# Nanobody designs against a BolA family transcriptional regulator

The target was a BolA family transcriptional regulator from a Planctomycetota bacterium.

Target sequence: MENQDIAKIITDAISGASCEVTDLTGTADHWGVKVVWSGFAELPLIQQHKKVMEAVRPYMTDGTNEIHAVQISTFSEND

Starting nanobody, numbered sequentially along the chain: EVQLVESGGGLVEAGGSLRLSCVASGLTFSTHNMAWFRQVPGQEREFVSHITWLDDETYYADSVKGRFTISRDNAKNAMYLQMNELKPDDTAVYYCAATESRLYGPPAPSLMTFWGQGTQVTVSS

Backbone model:
Amino acid sequence: MENQDIAKIITDAISGASCEVTDLTGTADHWGVKVVWSGFAELPLIQQHKKVMEAVRPYMTDGTNEIHAVQISTFSEND
Amino acid sequence: EVQLVESGGGLVEAGGSLRLSCVASGLTFSTHNMAWFRQVPGQEREFVSHITWLDDETYYADSVKGRFTISRDNAKNAMYLQMNELKPDDTAVYYCAATESRLYGPPAPSLMTFWGQGTQVTVSS
């Protein structure tokens, strides 16, 4: 998988979100994701992370295992 | 100064159980993801288990699923690994590791910030 594949998975699942993706290890399986979505302002942090995890979990160890790990950062606005 | 100190290792017969502990000073587990890794001499560190600080989501290597349980006690600033149905292949030095990163899934060792010195687990047949 590539950076744009990760971003598309997230932005397809969270309409109106933007996503910045980093390959944390250079092995294309440990990803940093920064997700900006105005709807996060209405959610506690746990629910923000769960919303992102719902999008990526089908590709993790209990799914296709194409994504091994993600580091999640969530924001309601670009600052 | 951050210190992670493992304890609870030792010699046990196959089929037996051990409980490893990791106690921290200089950081709080309530704001860190915690993991166990293990290493056999001449091999790289192998992921064992991971627990997230935000929601206590847990992850296990396939080789230990159903036999090992990770947990934590924030009041004691401690993390535990309950190891049941031990096999000779579980023989290794077990390391406690921590990171502030909000990681989900099995982390690579390079993503961990702090490491303990390790505790030996030896499983005899």

All structures and all effects of sequence changes described here were predicted computationally, not measured.

## CDR3 at the target's His49 and Val70

The first design made the replacement Y104D in CDR3. Tyr104 had hydrogen-bonded to the target's His49, rested against His49, Met53, Val70 and Ile72, and formed a backbone hydrogen bond with Val70. With Y104D in place, predicted binding was far weaker than for the starting nanobody, which remained the current lead. No reliable pose emerged. A short, charged side chain probably could neither fill this largely hydrophobic site nor tolerate burial there.

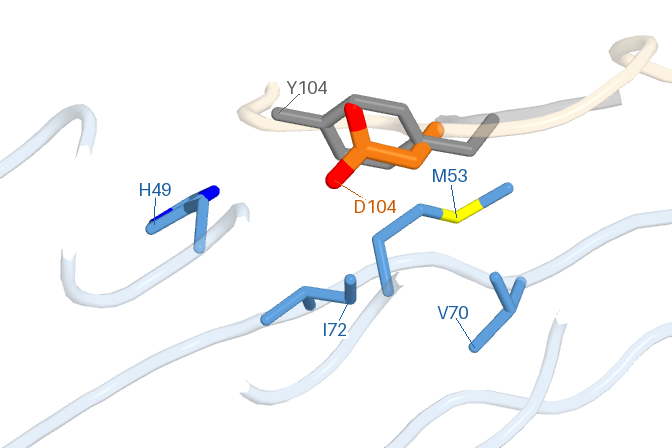
Y104D beside the target's His49, Met53, Val70 and Ile72, with the old side chain in gray, the new one in orange and target residues in blue. Only one of the repeated predictions is pictured each time, with dashes for its possible hydrogen bonds; the text counts only contacts that most of the models share.

Y104R exchanged the same tyrosine, with its ring contacts and hydrogen bond to the target's His49, for a long cationic residue. In terms of predicted binding, it made the nanobody far inferior to the current lead. Again the complex could not be modelled with confidence, suggesting that extra reach did not compensate for placing a charge where the ring had been.

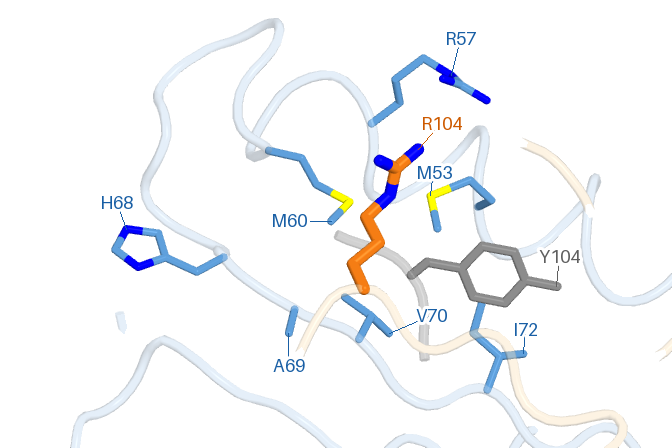
Y104R among target residues including Met53, Arg57, Met60, Val70 and Ile72.

## CDR2 and the helical face

W53Q replaced a CDR2 tryptophan that had made no consistent contact with the target. Predicted binding improved, and this design became the current lead. Gln53 did not engage the target either, and the binder's Ser101 lost its hydrogen bond to the target's Gln71. The contacts did not explain the gain, though an indirect effect on loop shape was possible.

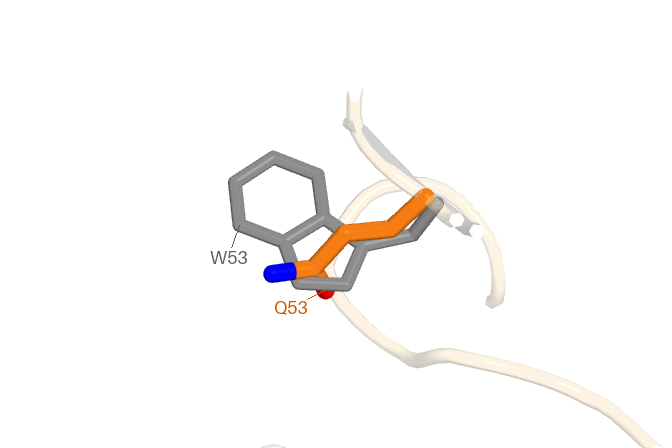
W53Q, with no target residue near enough to be drawn.

D55R reversed the charge of a CDR2 residue that had leaned on the target's Ile46. The mutant was expected to bind less avidly than the current lead and was set aside. Arg55 found no lasting partner. The binder's Asp56 took over at Ile46 and Ser101 regained its hydrogen bond, but Leu54 left the target's His49 and Tyr104 lost side-chain contact with Val70. Repulsion from the target's nearby Lys50 may have disturbed the loop.

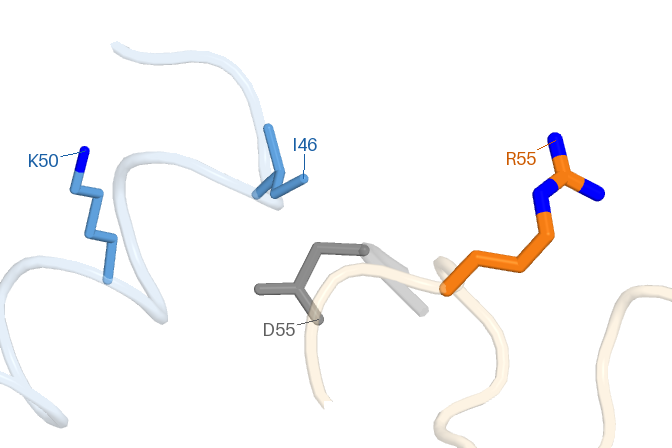
D55R near the target's Ile46 and Lys50.

## The CDR3 tip and the edge of the sheet

The next design combined D55Y, at the contact with the target's Ile46, with Y104V, at the ring that had spanned His49, Met53, Val70 and Ile72. Against the current lead, it was predicted to be far weaker. Tyr55 reached the target's Ile46 and Lys50. Val104 kept Met53 and Val70, including the backbone bond, but lost His49 and Ile72, while neighbouring CDR3 contacts shifted around Gln71 and Ile72. The smaller residue at 104 was the likelier cause, although the replacements were not tested separately.

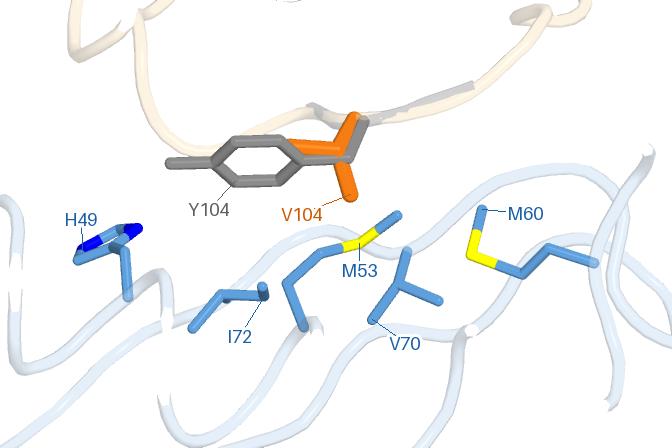
Y104V with the target's His49, Met53, Met60, Val70 and Ile72.

R102Y changed a CDR3 arginine that had lain against the target's His49 and made a backbone hydrogen bond with Ile72. Introducing it raised the predicted affinity, and the design became the current lead. Tyr102 kept both interactions and also reached the target's Leu45. An aromatic ring presumably covered this patch of helix better than a flexible, charged chain.

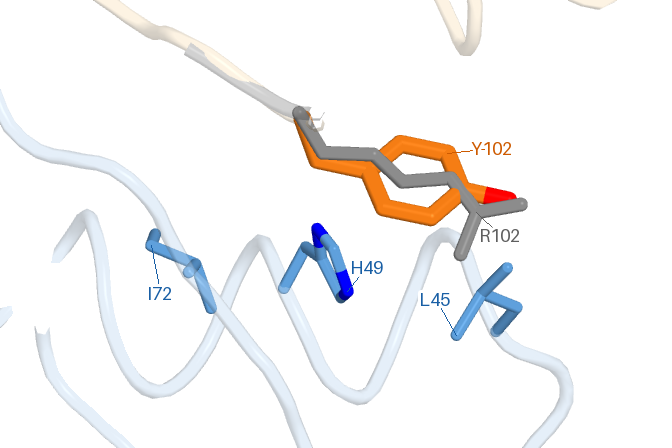
R102Y beside the target's Leu45, His49 and Ile72.

Y104F removed only the hydroxyl through which Tyr104 had hydrogen-bonded to the target's His49. With Y104F in place, modelled binding was weaker than for the current lead, so the tyrosine stayed. Phe104 preserved the ring contacts and the backbone bond to Val70, but the side-chain hydrogen bond was gone and the binder's Leu54 slipped off His49. The loss was milder than with the nonaromatic replacements, suggesting that the ring supplied much of the fit and the hydroxyl added to it.

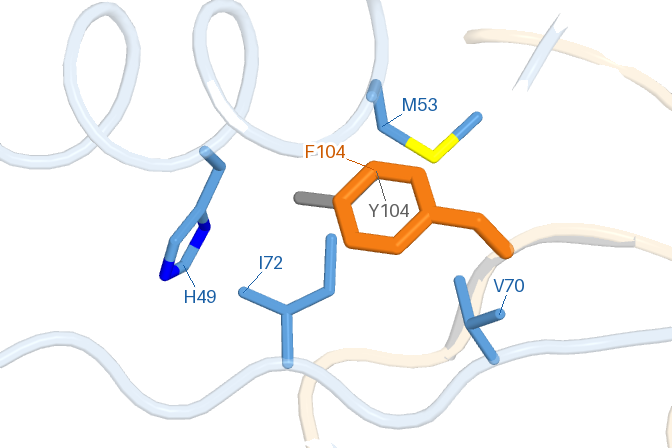
Y104F with the target's His49, Met53, Val70 and Ile72.

## CDR3 along the target's loops

S101Y and P106R were made together. Ser101 had touched the target's Gln71, hydrogen-bonding to it in some models; Pro106 had rested on Thr61 and bonded through its backbone to His30. The pair made the binder superior to the current lead in predicted binding, and both replacements were carried forward.

Tyr101 lay against Gln71 without a hydrogen bond. Arg106 retained the proline's contacts and added a backbone hydrogen bond with the target's His68, while the binder's framework Lys65 formed a salt bridge with the target's Asp62. Proline lacks a backbone NH, so replacing it plausibly freed a donor, but this design alone could not divide the credit.

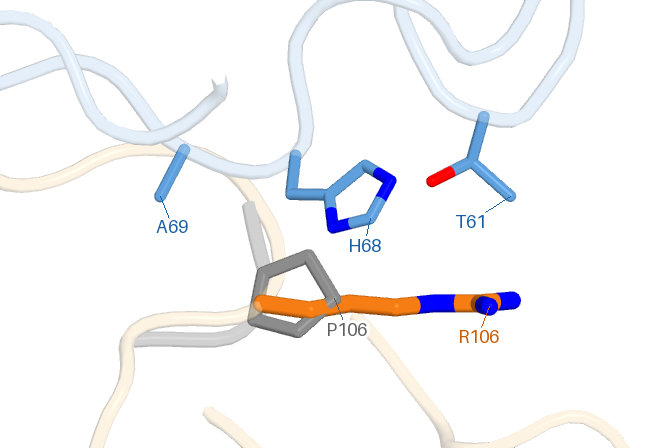
P106R near the target's Thr61, His68 and Ala69.

L111T put a smaller, polar residue where the binder's leucine had touched the target's Leu24 and His30. Predicted binding remained comparable, and the current lead was kept. Thr111 held on to Leu24 but not His30, so the latter contact apparently contributed little.

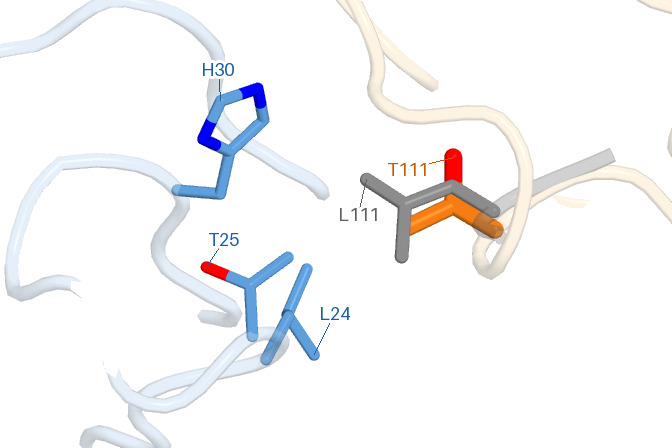
L111T beside the target's Leu24, Thr25 and His30.

S110V altered a CDR3 serine that had only grazed the target's Thr25. The mutant was expected to bind about as well as the current lead and was not adopted. Val110 stayed just as peripheral, probably leaving its extra hydrophobic surface with little to cover.

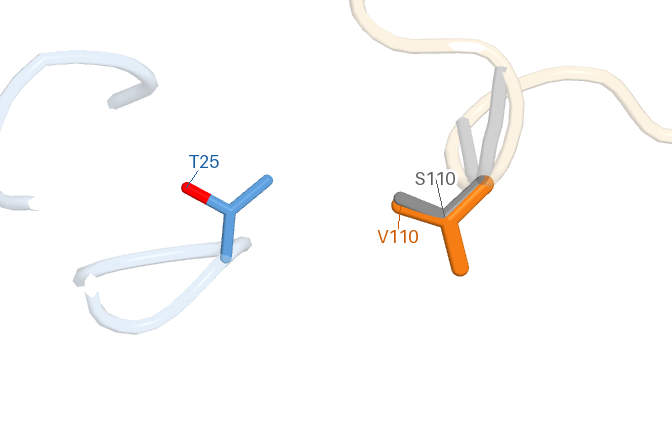
S110V near the target's Thr25.

## CDR2 around the target's Ile46

L54Y enlarged a CDR2 leucine that had nestled against the target's Leu45, Ile46 and His49. Compared with the current lead, the design was computed to bind more weakly. Tyr54 retained only Ile46, suggesting that the long, flat ring could not settle where a compact aliphatic side chain had fitted.

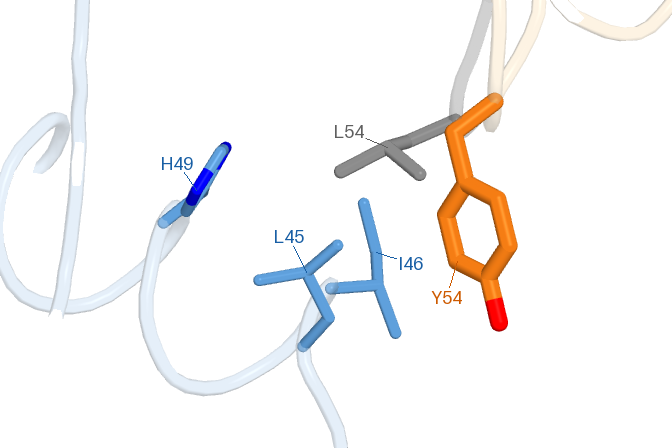
L54Y with the target's Leu45, Ile46 and His49.

D55I made the neighbouring binder residue, which had touched the target's Ile46, hydrophobic. Introducing it kept the predicted affinity about level, and the current lead stood. Ile55 instead contacted the target's His49, Lys50 and Met53, while the binder's Tyr104 lost its close packing with His49 but kept the hydrogen bond. Gains and losses may have cancelled. A negative charge at 55 thus seemed dispensable, even though a positive one had been unfavorable.

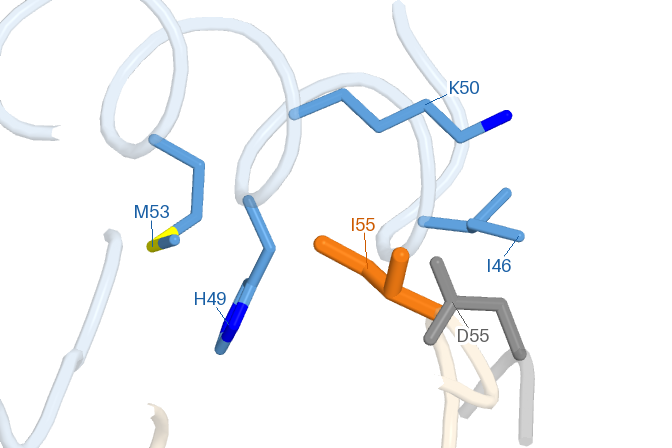
D55I among the target's Ile46, His49, Lys50 and Met53.

## CDR3 around the target's His30

One design paired R106H with L111H. Arg106 had touched the target's Thr61 and made backbone bonds to His30 and His68, while Leu111 had met Leu24 and His30. With both histidines in place, predicted binding was far weaker than for the current lead. The nanobody adopted a different pose, in which His106 had no stable contact and His111 touched and hydrogen-bonded to the target's His30. Losing the backbone bonds at 106 may have mattered, but either replacement could have caused the shift.

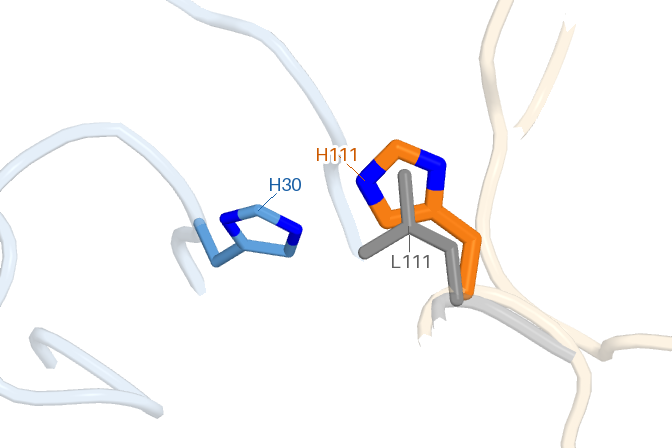
L111H near the target's His30, with the previous binder superimposed on the variant's pose.

Another paired R106Q with A108H, changing the same arginine and an alanine that had met the target's His30 through both packing and a backbone hydrogen bond. In predicted binding, this design was on par with the current lead, which was retained. Gln106 lost Thr61 but preserved the backbone bonds to His30 and His68. His108 kept the alanine's interactions and reached the target's Thr25. Backbone geometry seemed more important here than arginine's charge, although one replacement could have offset the other.

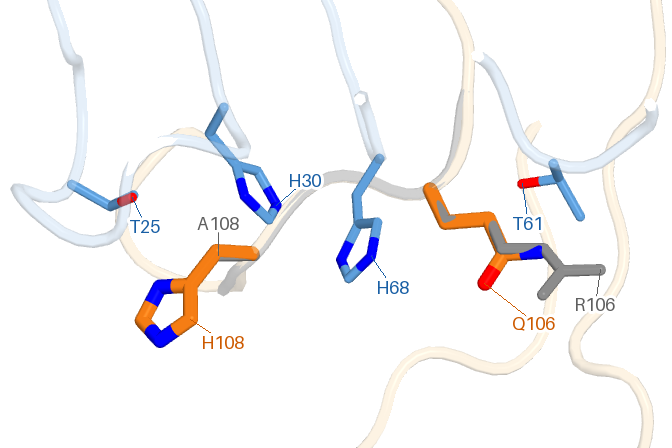
R106Q and A108H with the target's Thr25, His30, Thr61 and His68.

## Between the target's helix and sheet

Y104K placed a lysine where the binder's tyrosine had bridged the target's His49, Met53, Val70 and Ile72. Predicted binding deteriorated sharply relative to the current lead, and no dependable pose was found. As with aspartate and arginine, the likely problem was a charge in a site that suited an aromatic ring.

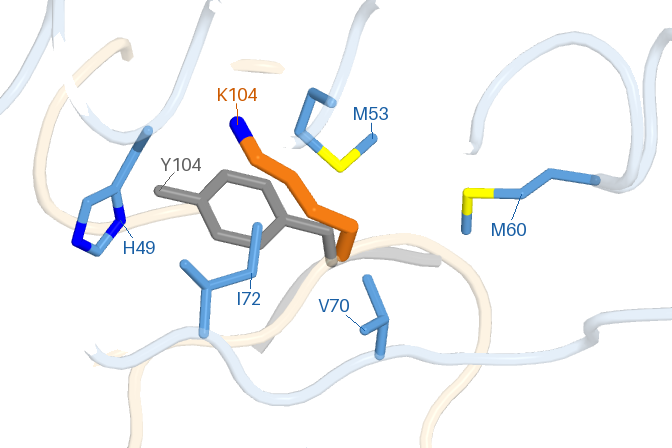
Y104K superimposed on the earlier design's pose, beside the target's His49, Met53, Met60, Val70 and Ile72.

Y101S restored the original serine where Tyr101 had lain against the target's Gln71. The mutant was expected to bind much as the current lead did, and Tyr101 was left in place. Ser101 still touched Gln71. Because the ring could be removed without evident cost, the earlier gain from the paired replacements most likely came from P106R.

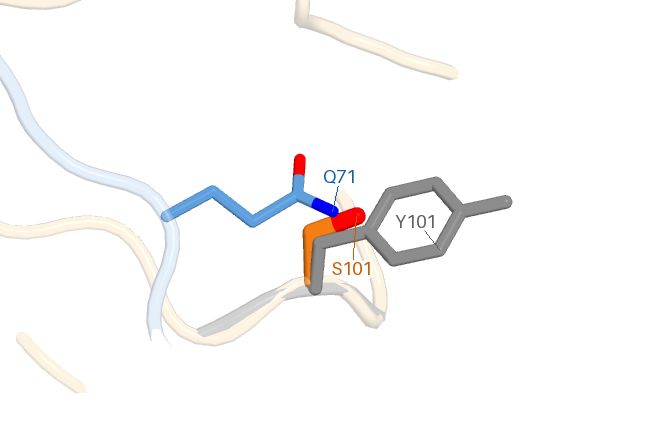
Y101S beside the target's Gln71.

L54Y was then combined with Y104M, changing both the leucine at the target's Leu45, Ile46 and His49 and the tyrosine between His49 and the Val70 strand. Against the current lead, the prediction was for far weaker binding. Tyr54 again touched only Ile46. Met104 kept Met53, Ile72 and the backbone bond to Val70 and reached Val56 and Met60, but abandoned His49.

Elsewhere, the binder's Tyr102 lost the target's Leu45 and gained Met53, Asp55 left Ile46, and the Lys65 salt bridge disappeared. The drop exceeded that for L54Y alone, suggesting that hydrophobicity at 104 could not stand in for tyrosine's shape and hydroxyl.

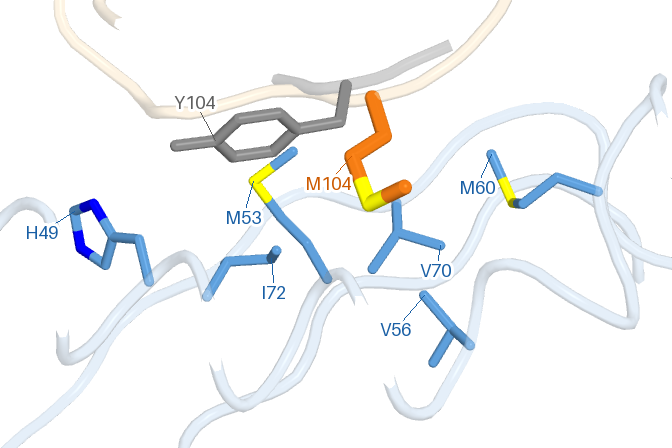
Y104M among the target's His49, Met53, Val56, Met60, Val70 and Ile72.

L54I and Y59W were made together in CDR2. Leu54 had covered the target's Leu45, Ile46 and His49, whereas Tyr59 had only brushed Met53 and Arg57. Introducing the pair left the predicted affinity about unchanged, and neither was carried forward. Ile54 kept the leucine's contacts, consistent with a preference for compact aliphatic residues. Trp59 settled against the target's Met53, Met60 and Thr61, but the added coverage brought no evident net benefit.

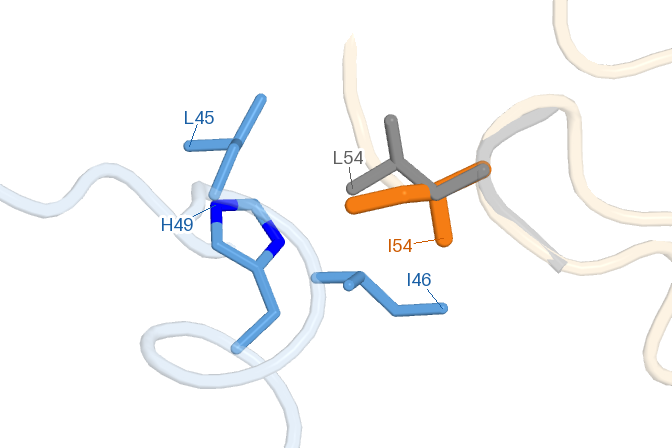
L54I with the target's Leu45, Ile46 and His49.

Y102F removed the hydroxyl from the binder residue that had lain on the target's Leu45 and His49 and bonded through its backbone to Ile72. With Y102F in place, modelled binding was about the same as for the current lead, which was kept. Phe102 reproduced all these interactions. Unlike at 104, the ring alone appeared sufficient.

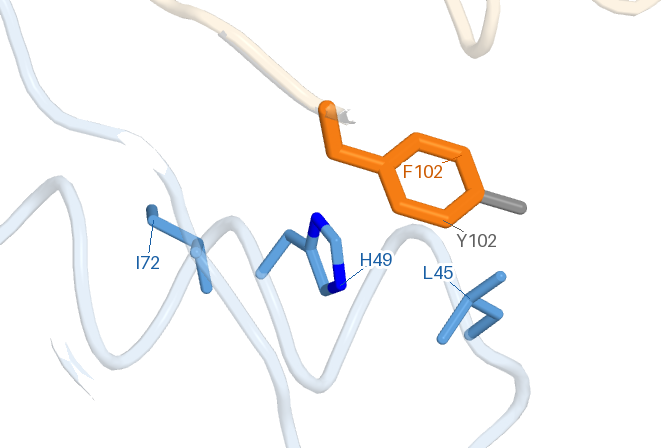
Y102F beside the target's Leu45, His49 and Ile72.

## The interface as a whole

The best design carried W53Q, S101Y, R102Y and P106R. Its interface was modelled with confidence, and its predicted binding was far stronger than that of the starting nanobody.

Final sequence: EVQLVESGGGLVEAGGSLRLSCVASGLTFSTHNMAWFRQVPGQEREFVSHITQLDDETYYADSVKGRFTISRDNAKNAMYLQMNELKPDDTAVYYCAATEYYLYGRPAPSLMTFWGQGTQVTVSS

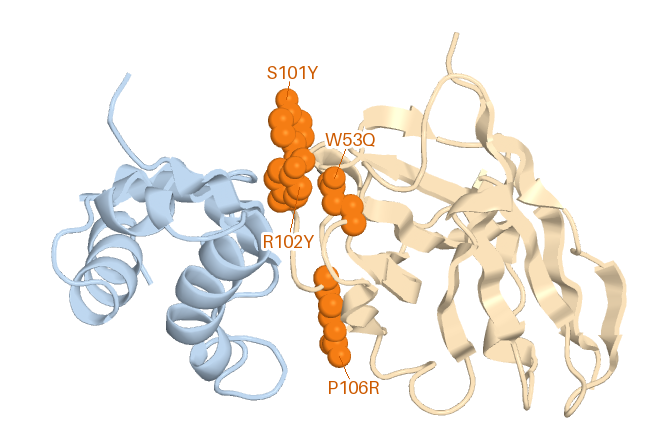
The final complex, with the target in pale blue, the binder in pale orange and side chains that differ from the start as orange spheres.

The predictions favored, above all, a tyrosine at binder position 104, with its ring against the target's Met53, Val70 and Ile72 and its hydroxyl bonded to His49. They also favored an aromatic ring at 102 and a compact aliphatic residue at 54, both covering the helix around the target's Leu45 and His49.

Backbone hydrogen bonds from binder residues 102, 104 and 106 to the target's Ile72, Val70 and His68 appeared to hold CDR3 in register. Arginine at 106 was preferred to proline, and glutamine served comparably alongside His108. Glutamine was preferred to tryptophan at 53 for reasons that remained unclear. Salt bridges from the binder's Glu57 and Lys65 to the target's Arg57 and Asp62 were present but not tested directly, while positions 101, 110 and 111 tolerated the single replacements tried.

The predictions argued against charged or nonaromatic residues at 104, tyrosine at 54, arginine at 55, and histidines at 106 and 111 together. They favored preserving the fit around the target's His49 and the backbone pairing over adding contacts at the rim.